# Tuning a nanobody against a DUF1841 protein

The target is a DUF1841 domain-containing protein from Myxococcota, possibly a single domain of it: MTIKDYDVANPPSPEDWLAMDEGARIEAVREAHERTRSPTGQNAIAHATIHVIVESRLAEGHTAVVSAYDRFRAAGIDRHTTIHALASVVTRHIMAVLEQQAAFDQDAADRDFETLDPAAFRRKR

The starting binder was a 126-residue nanobody: QVQLQESGGGLVQAGGSLRLSCAASGSNFKYKPMGWYRQAPGKEREFVAGIDSGGSTLYADSVKGRFTISRDNAKNTVYLQMNSLKPEDTAVYYCAVLLILRLGVGGSGVPIVEYWGQGTQVTVSS

Modelled complex:
Amino acid sequence: MTIKDYDVANPPSPEDWLAMDEGARIEAVREAHERTRSPTGQNAIAHATIHVIVESRLAEGHTAVVSAYDRFRAAGIDRHTTIHALASVVTRHIMAVLEQQAAFDQDAADRDFETLDPAAFRRKR
Amino acid sequence: QVQLQESGGGLVQAGGSLRLSCAASGSNFKYKPMGWYRQAPGKEREFVAGIDSGGSTLYADSVKGRFTISRDNAKNTVYLQMNSLKPEDTAVYYCAVLLILRLGVGGSGVPIVEYWGQGTQVTVSS
């Protein structure tokens, strides 16, 4: 399947997502944020890349990420906000990699996913 | 829990070829970006080649046109075909599972490694 109009609220199937190359995924997310005027911070491509990492982990069935996602959705948090909350964990650990020139510590990230609190995200601002 | 095992290293004369293999264990190999790095004696480990789940590739400038990365998802294996080998290619070659092949910052992307393999020695004699 070609992802022409990625919609964070209604993502493609895991199989279709995972069949895309990385650049296509990044561009699809970047375009979706631009189309909806979603905040991306100072670097839209870096933001879209982190978003792609989260979507790919979900599509792969990564236990800690899926569990956190389900916890947020069950708490009534919309999908876009849920994805951005998961992305905040990924960002923190990528910044540690870049700062320390180490490999990404998936176990540490999983522990942070397991403790991520939906209540902190229920109200914007 | 993800284990990577490289094979195919050895001694070869300059101008020769080798094919490295990296067998992965664990679920969802076909969805993960993969890469090859190398480390020569006294030098830092450097990126050689990477491939994402969709088959898009990235190469270090020093190996473009000589090396080809590929994957076989049915066998959970990634390959590095190395042609026209030079003594400067002598190194321990490491397979890696990547979190992302191109972390886009300022227009140039860098790979982010998640897990390292054990390494296999490649020696190119003159």

The site was mostly helical. Target Ile45, Ala46, Thr49, Ile50, Ile53, Ile94, Met95 and Leu98 formed a largely nonpolar surface, accompanied by charged Glu22, Arg57 and Glu60 and a loop carrying Ala103 and Phe104. The nanobody engaged it mainly through CDR3, its third binding loop, with help from CDR1 and CDR2.

All structures and effects on binding here came from computer prediction, with no laboratory testing. Residues are numbered sequentially along each chain, without an antibody numbering scheme. Every swap was in the binder, and each variant was built on and compared with the baseline, the best design up to then.

## Variant 1

Two CDR3 swaps came together: isoleucine 100 to leucine and glutamate 114 to aspartate. Ile100 had rested against target Glu22, Thr49 and Ile53, while Glu114 formed a salt bridge with target Arg57.

The predicted effect was strongly negative. Both new residues kept those partners, but binder Asp52 lost target Glu22 and binder Leu99 lost target Ile94. Even conservative changes in branching or length may have shifted the loops.

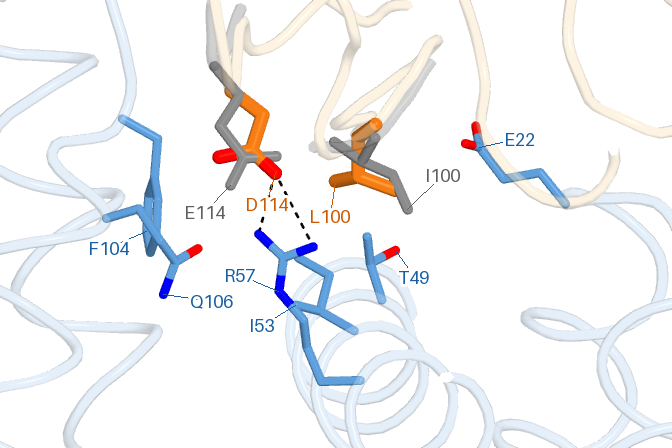
Ile100 to leucine and Glu114 to aspartate near target Glu22, Thr49, Ile53 and Arg57, with old side chains gray, new ones orange and target residues blue. Dashes in these pictures mark polar contacts in a single prediction; only those that persist from model to model count as bonds in the text.

## Variant 2

This variant changed leucine 99 to aspartate, isoleucine 100 to alanine and glycine 104 to methionine, all in CDR3. Leu99 had nestled against target Ile53, Ile94 and Phe104, Ile100 lay alongside on Ile53, and Gly104 grazed target Ile45.

It ranked far worse, and the binder could not be placed reliably. Putting a charge on a greasy surface while trimming the neighboring side chain was a plausible cause.

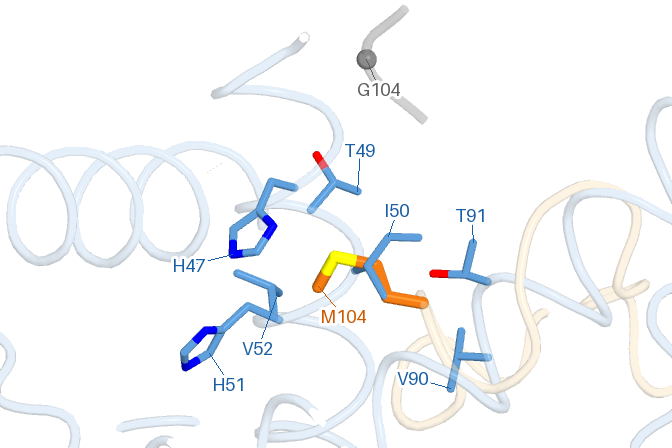
Gly104 to methionine, overlaid on the baseline pose, with target Thr49, Ile50 and Val90.

## Variant 3

CDR2 took serine 53 to isoleucine and serine 56 to glycine, and CDR3 took leucine 101 to tyrosine. Ser53 had hydrogen-bonded to target Arg25, Ser56 had no regular partner, and the Leu101 backbone bonded to target Glu22.

A large predicted loss followed, with no trustworthy binding geometry. Isoleucine lacks serine's hydroxyl, but the cause remained unclear.

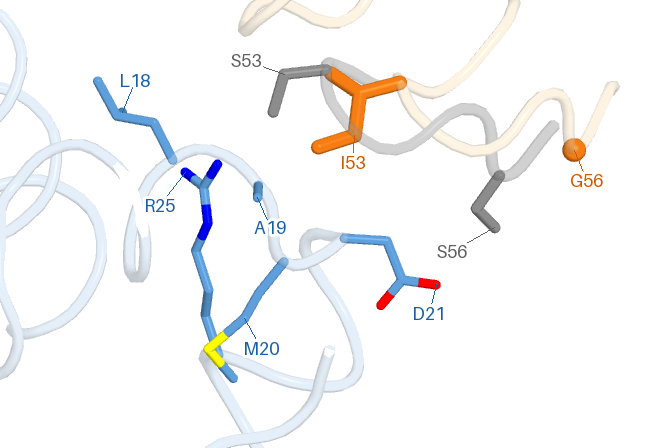
Ser53 to isoleucine and Ser56 to glycine, with target Met20, Asp21 and Arg25.

## Variant 4

Consecutive CDR3 residues changed: isoleucine 100 to leucine, leucine 101 to tryptophan and arginine 102 to leucine. All had contacted target Glu22, the latter two through backbone hydrogen bonds.

Predicted binding was much weaker. Trp101 kept its bond, but Leu100 left Glu22 and Leu102 only brushed it. Binder Asp52 and Leu99 lost the same contacts as in variant 1, casting suspicion on the shared leucine at 100.

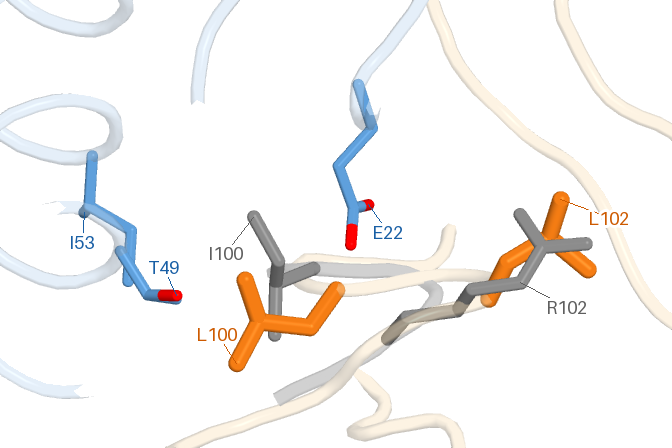
Ile100 and Arg102 each changed to leucine, with target Glu22, Thr49 and Ile53.

## Variant 5

The swaps were asparagine 28 to serine in CDR1 and tyrosine 115 to lysine in CDR3. Asn28 had hydrogen-bonded to the backbone of target Glu60, and Tyr115 skimmed target Gln106.

The ranking hardly moved, so the baseline stayed. Neither replacement held a steady contact, suggesting that these peripheral interactions contributed little.

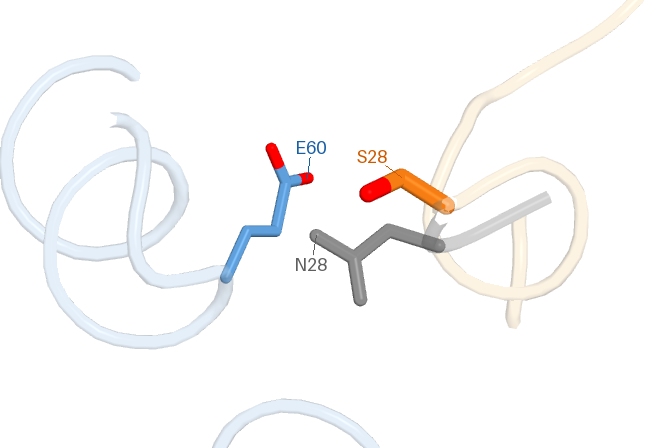
Asn28 to serine beside target Glu60.

## Variant 6

Next came leucine 103 to tyrosine and glycine 104 to arginine in CDR3. Leu103 had leaned on target Thr49 and Leu98, while Gly104 scarcely reached target Ile45.

This brought a predicted gain and became the baseline. Tyr103 kept the old partners and added target Ala46, Ile50 and Ile94, while Arg104 lay against Ile45. The broad ring and long side chain probably covered more nonpolar surface, though their shares could not be separated.

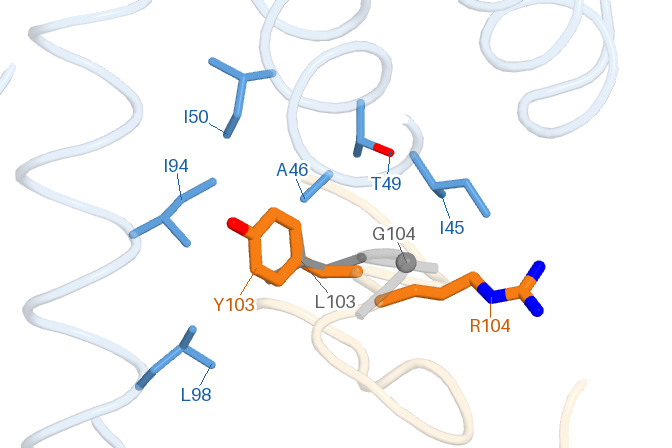
Leu103 to tyrosine and Gly104 to arginine, with target Ile45, Ala46, Thr49, Ile50, Ile94 and Leu98.

## Variant 7

CDR3 received arginine 104 to serine, valine 110 to threonine and glutamate 114 to phenylalanine. The old residues had, respectively, covered target Ile45, brushed Leu98 and paired with Arg57.

The result was a large predicted loss. Phe114 settled against target Phe104 and Gln106, but Ser104 and Thr110 found no stable partners, and binder Tyr103 lost target Ile50. Weaker coverage of the nonpolar surface may have been responsible.

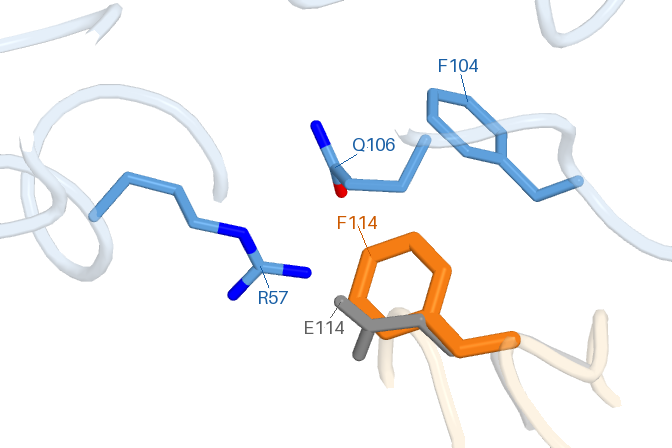
Glu114 to phenylalanine, with target Arg57, Phe104 and Gln106.

## Variant 8

Arginine 102 to threonine was paired with glutamate 114 to arginine. The Arg102 backbone had bonded to target Glu22, and Glu114 had bridged to target Arg57.

Predicted binding was about the same, leaving the baseline in place. Thr102 preserved the backbone bond. Arg114 sat near the like-charged Arg57 but hydrogen-bonded to target Gln106, so the salt bridge appeared replaceable.

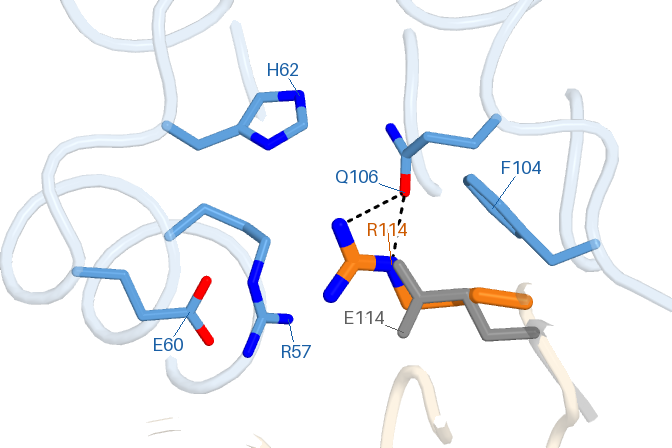
Glu114 to arginine, with target Arg57 and Gln106.

## Variant 9

Each loop changed: proline 33 to aspartate in CDR1, glycine 54 to asparagine in CDR2 and leucine 99 to isoleucine in CDR3. Pro33 and Gly54 had lightly touched target Glu22 and Asp21, respectively, while Leu99 met target Ile53, Ile94 and Phe104.

The variant ranked worse. Asn54 rested on Asp21, but Asp33 brought negative charge close to Glu22, and Ile99 missed Ile94. Repulsion or poorer packing could have explained the drop.

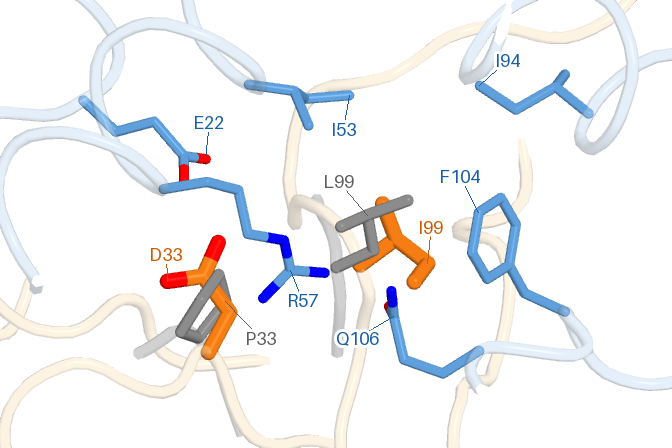
Leu99 to isoleucine and Pro33 to aspartate, with target Glu22, Ile53, Ile94 and Phe104.

## Variant 10

Here the swaps were tyrosine 31 to asparagine in CDR1, serine 53 to aspartate and leucine 99 to phenylalanine. Tyr31 had covered target Leu18, Ser53 now only skirted target Met20, Asp21 and Arg25, and Leu99 held its nonpolar patch.

The predicted effect was sharply negative. Phe99 reached further, adding target Arg57 and Val90, but Asn31 left Leu18, and the salt bridges from binder Lys32 and Glu114 disappeared. The larger ring may have displaced the binder.

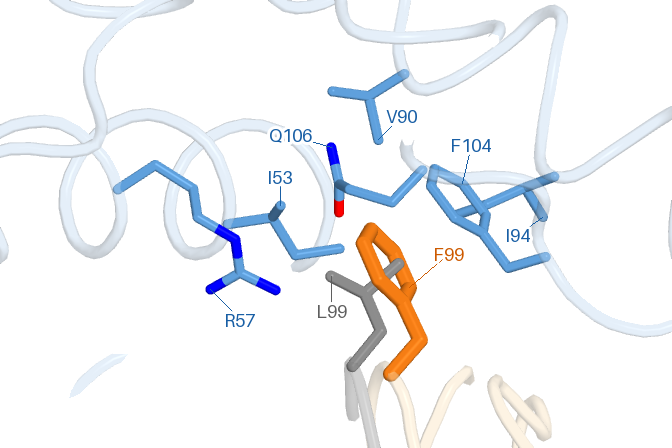
Leu99 to phenylalanine, with target Ile53, Arg57, Val90, Ile94 and Phe104.

## Variant 11

This variant combined leucine 101 to serine with arginine 102 to glutamate. Both old residues had offered backbone hydrogen bonds to target Glu22.

Predicted binding was weaker. Ser101 kept its bond and added another to Glu22, but Glu102 lost its own. A carboxylate so near the target's glutamate was probably unwelcome.

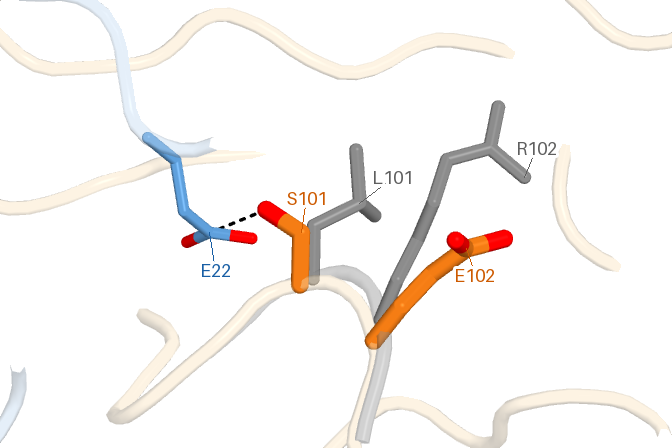
Leu101 to serine and Arg102 to glutamate beside target Glu22.

## Variant 12

The CDR3 swaps were leucine 99 to phenylalanine, valine 105 to glycine and valine 113 to threonine. Leu99 had contacted target Ile53, Ile94 and Phe104, and Val105 grazed target Asn43 and Leu98. Val113 lay on target Ala103 and bonded backbone to backbone with Phe104.

It ranked much worse. Thr113 preserved its contacts and Gly105 had no lasting ones, while Phe99 traded both isoleucines for target Arg57. As in variant 10, the ring may have fitted poorly.

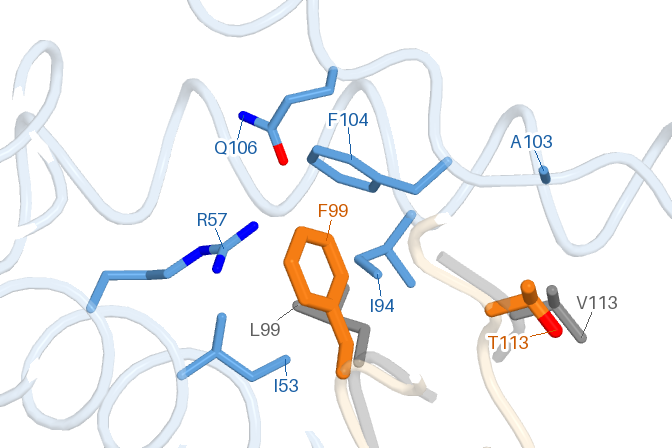
Leu99 to phenylalanine and Val113 to threonine, with target Ile53, Arg57, Ile94, Ala103 and Phe104.

## Variant 13

Lysine 32 to arginine in CDR1 joined valine 113 to tyrosine and glutamate 114 to tryptophan. Lys32 and Glu114 had formed salt bridges with target Glu60 and Arg57, respectively, and Val113 adjoined target Ala103 and Phe104.

The predicted effect was neutral, and the baseline stood. Arg32 kept its bridge, Tyr113 kept the backbone bond and reached target Ala102, and Trp114 lay against target Arg57 and Gln106. This edge seemed to tolerate bulk without rewarding it.

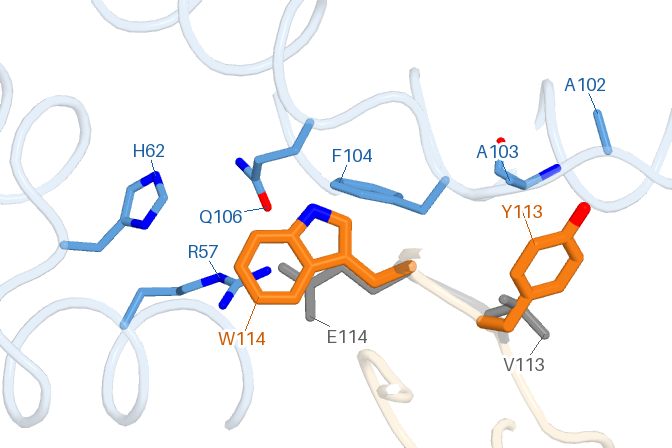
Val113 to tyrosine and Glu114 to tryptophan, with target Arg57, Ala102, Ala103, Phe104 and Gln106.

## Variant 14

The swaps were tyrosine 31 to lysine and arginine 102 to lysine. Tyr31 had rested on target Leu18, and the Arg102 backbone bonded to target Glu22.

Predicted binding was essentially unchanged, so neither was kept. Lys31 still touched Leu18 and also met target Glu60, while Lys102 retained the bond. Lysine's long hydrocarbon stem likely stood in for the ring.

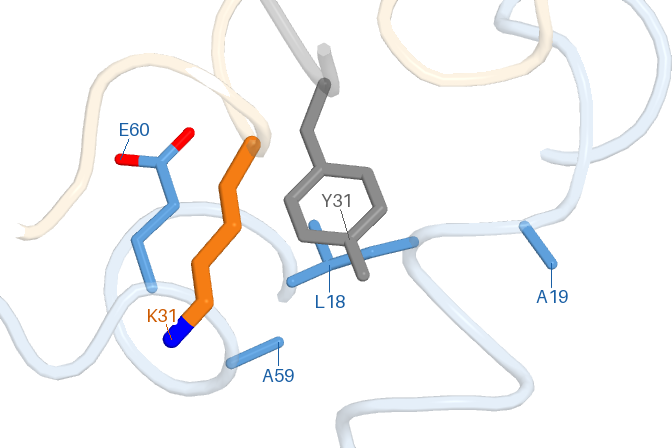
Tyr31 to lysine, with target Leu18 and Glu60.

## Variant 15

CDR3 took arginine 104 to glutamate, valine 113 to proline and glutamate 114 to glycine. Arg104 had covered target Ile45, Val113 met target Ala103 and Phe104, and Glu114 paired with target Arg57.

The predicted effect was positive, making this the new baseline. Glu104 still lay on Ile45, suggesting that reach mattered more than charge. Pro113 kept valine's contacts, Gly114 gave up the salt bridge, and binder framework residue Trp116 gained target Ala103. Rigid proline beside flexible glycine may have seated the loop better, but no swap was tested alone.

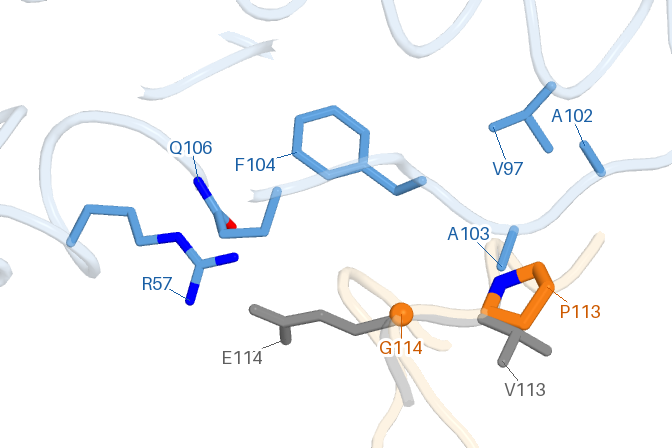
Val113 to proline and Glu114 to glycine, with target Arg57, Ala103 and Phe104.

## Variant 16

This variant made leucine 99 to tyrosine, leucine 101 to alanine and tyrosine 103 to histidine. Leu99 and Tyr103 had covered the nonpolar surface, with Tyr103 now also reaching target Met95, and the Leu101 backbone bonded to target Glu22.

The predicted loss was large, and no dependable pose emerged. A bulkier residue at 99 and a smaller, more polar ring at 103 may both have spoiled the fit.

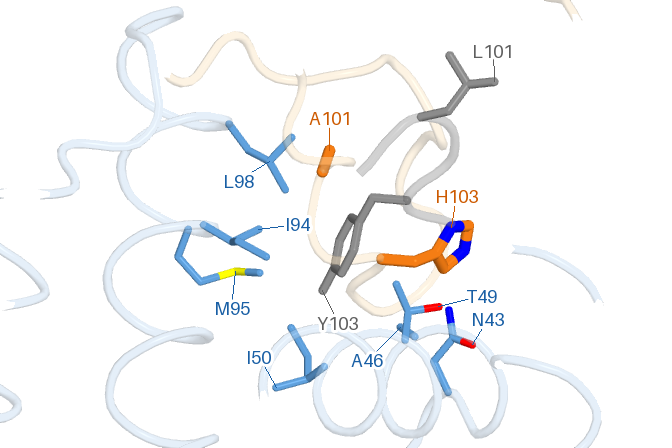
Tyr103 to histidine and Leu101 to alanine, overlaid on the baseline pose, with target Ala46, Thr49, Ile50, Ile94, Met95 and Leu98.

## What the predictions favored

Variant 15 was the best overall, ranking far better than the start with a confidently modelled interface. It carried Tyr103 from variant 6, plus Glu104, Pro113 and Gly114.

Its sequence was: QVQLQESGGGLVQAGGSLRLSCAASGSNFKYKPMGWYRQAPGKEREFVAGIDSGGSTLYADSVKGRFTISRDNAKNTVYLQMNSLKPEDTAVYYCAVLLILRYEVGGSGVPIPGYWGQGTQVTVSS

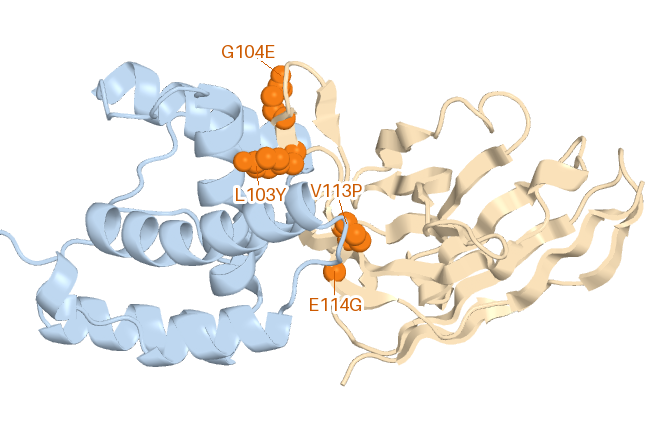
The final complex, with the target pale blue, the binder pale orange and side chains differing from the start as orange spheres.

The predictions favored nonpolar coverage of the target's helices by CDR3: leucine at binder position 99, isoleucine at 100, tyrosine at 103 and a side chain at 104 long enough to reach target Ile45. They also favored backbone hydrogen bonds from binder 101 and 102 to target Glu22, and from 113 to target Phe104. Proline and glycine suited 113 and 114, and the salt bridge to target Arg57 was dispensable. In CDR1, the favored designs kept contact between position 31 and target Leu18, and a positive charge at 32 for target Glu60.

Every variant that replaced binder Leu99, Ile100 or Leu101 ranked worse, although always alongside other swaps. With that caveat, the predictions argued against reshaping this stretch, placing acidic side chains near target Glu22, or uncovering the nonpolar surface around target Ile45, Ile50 and Ile94.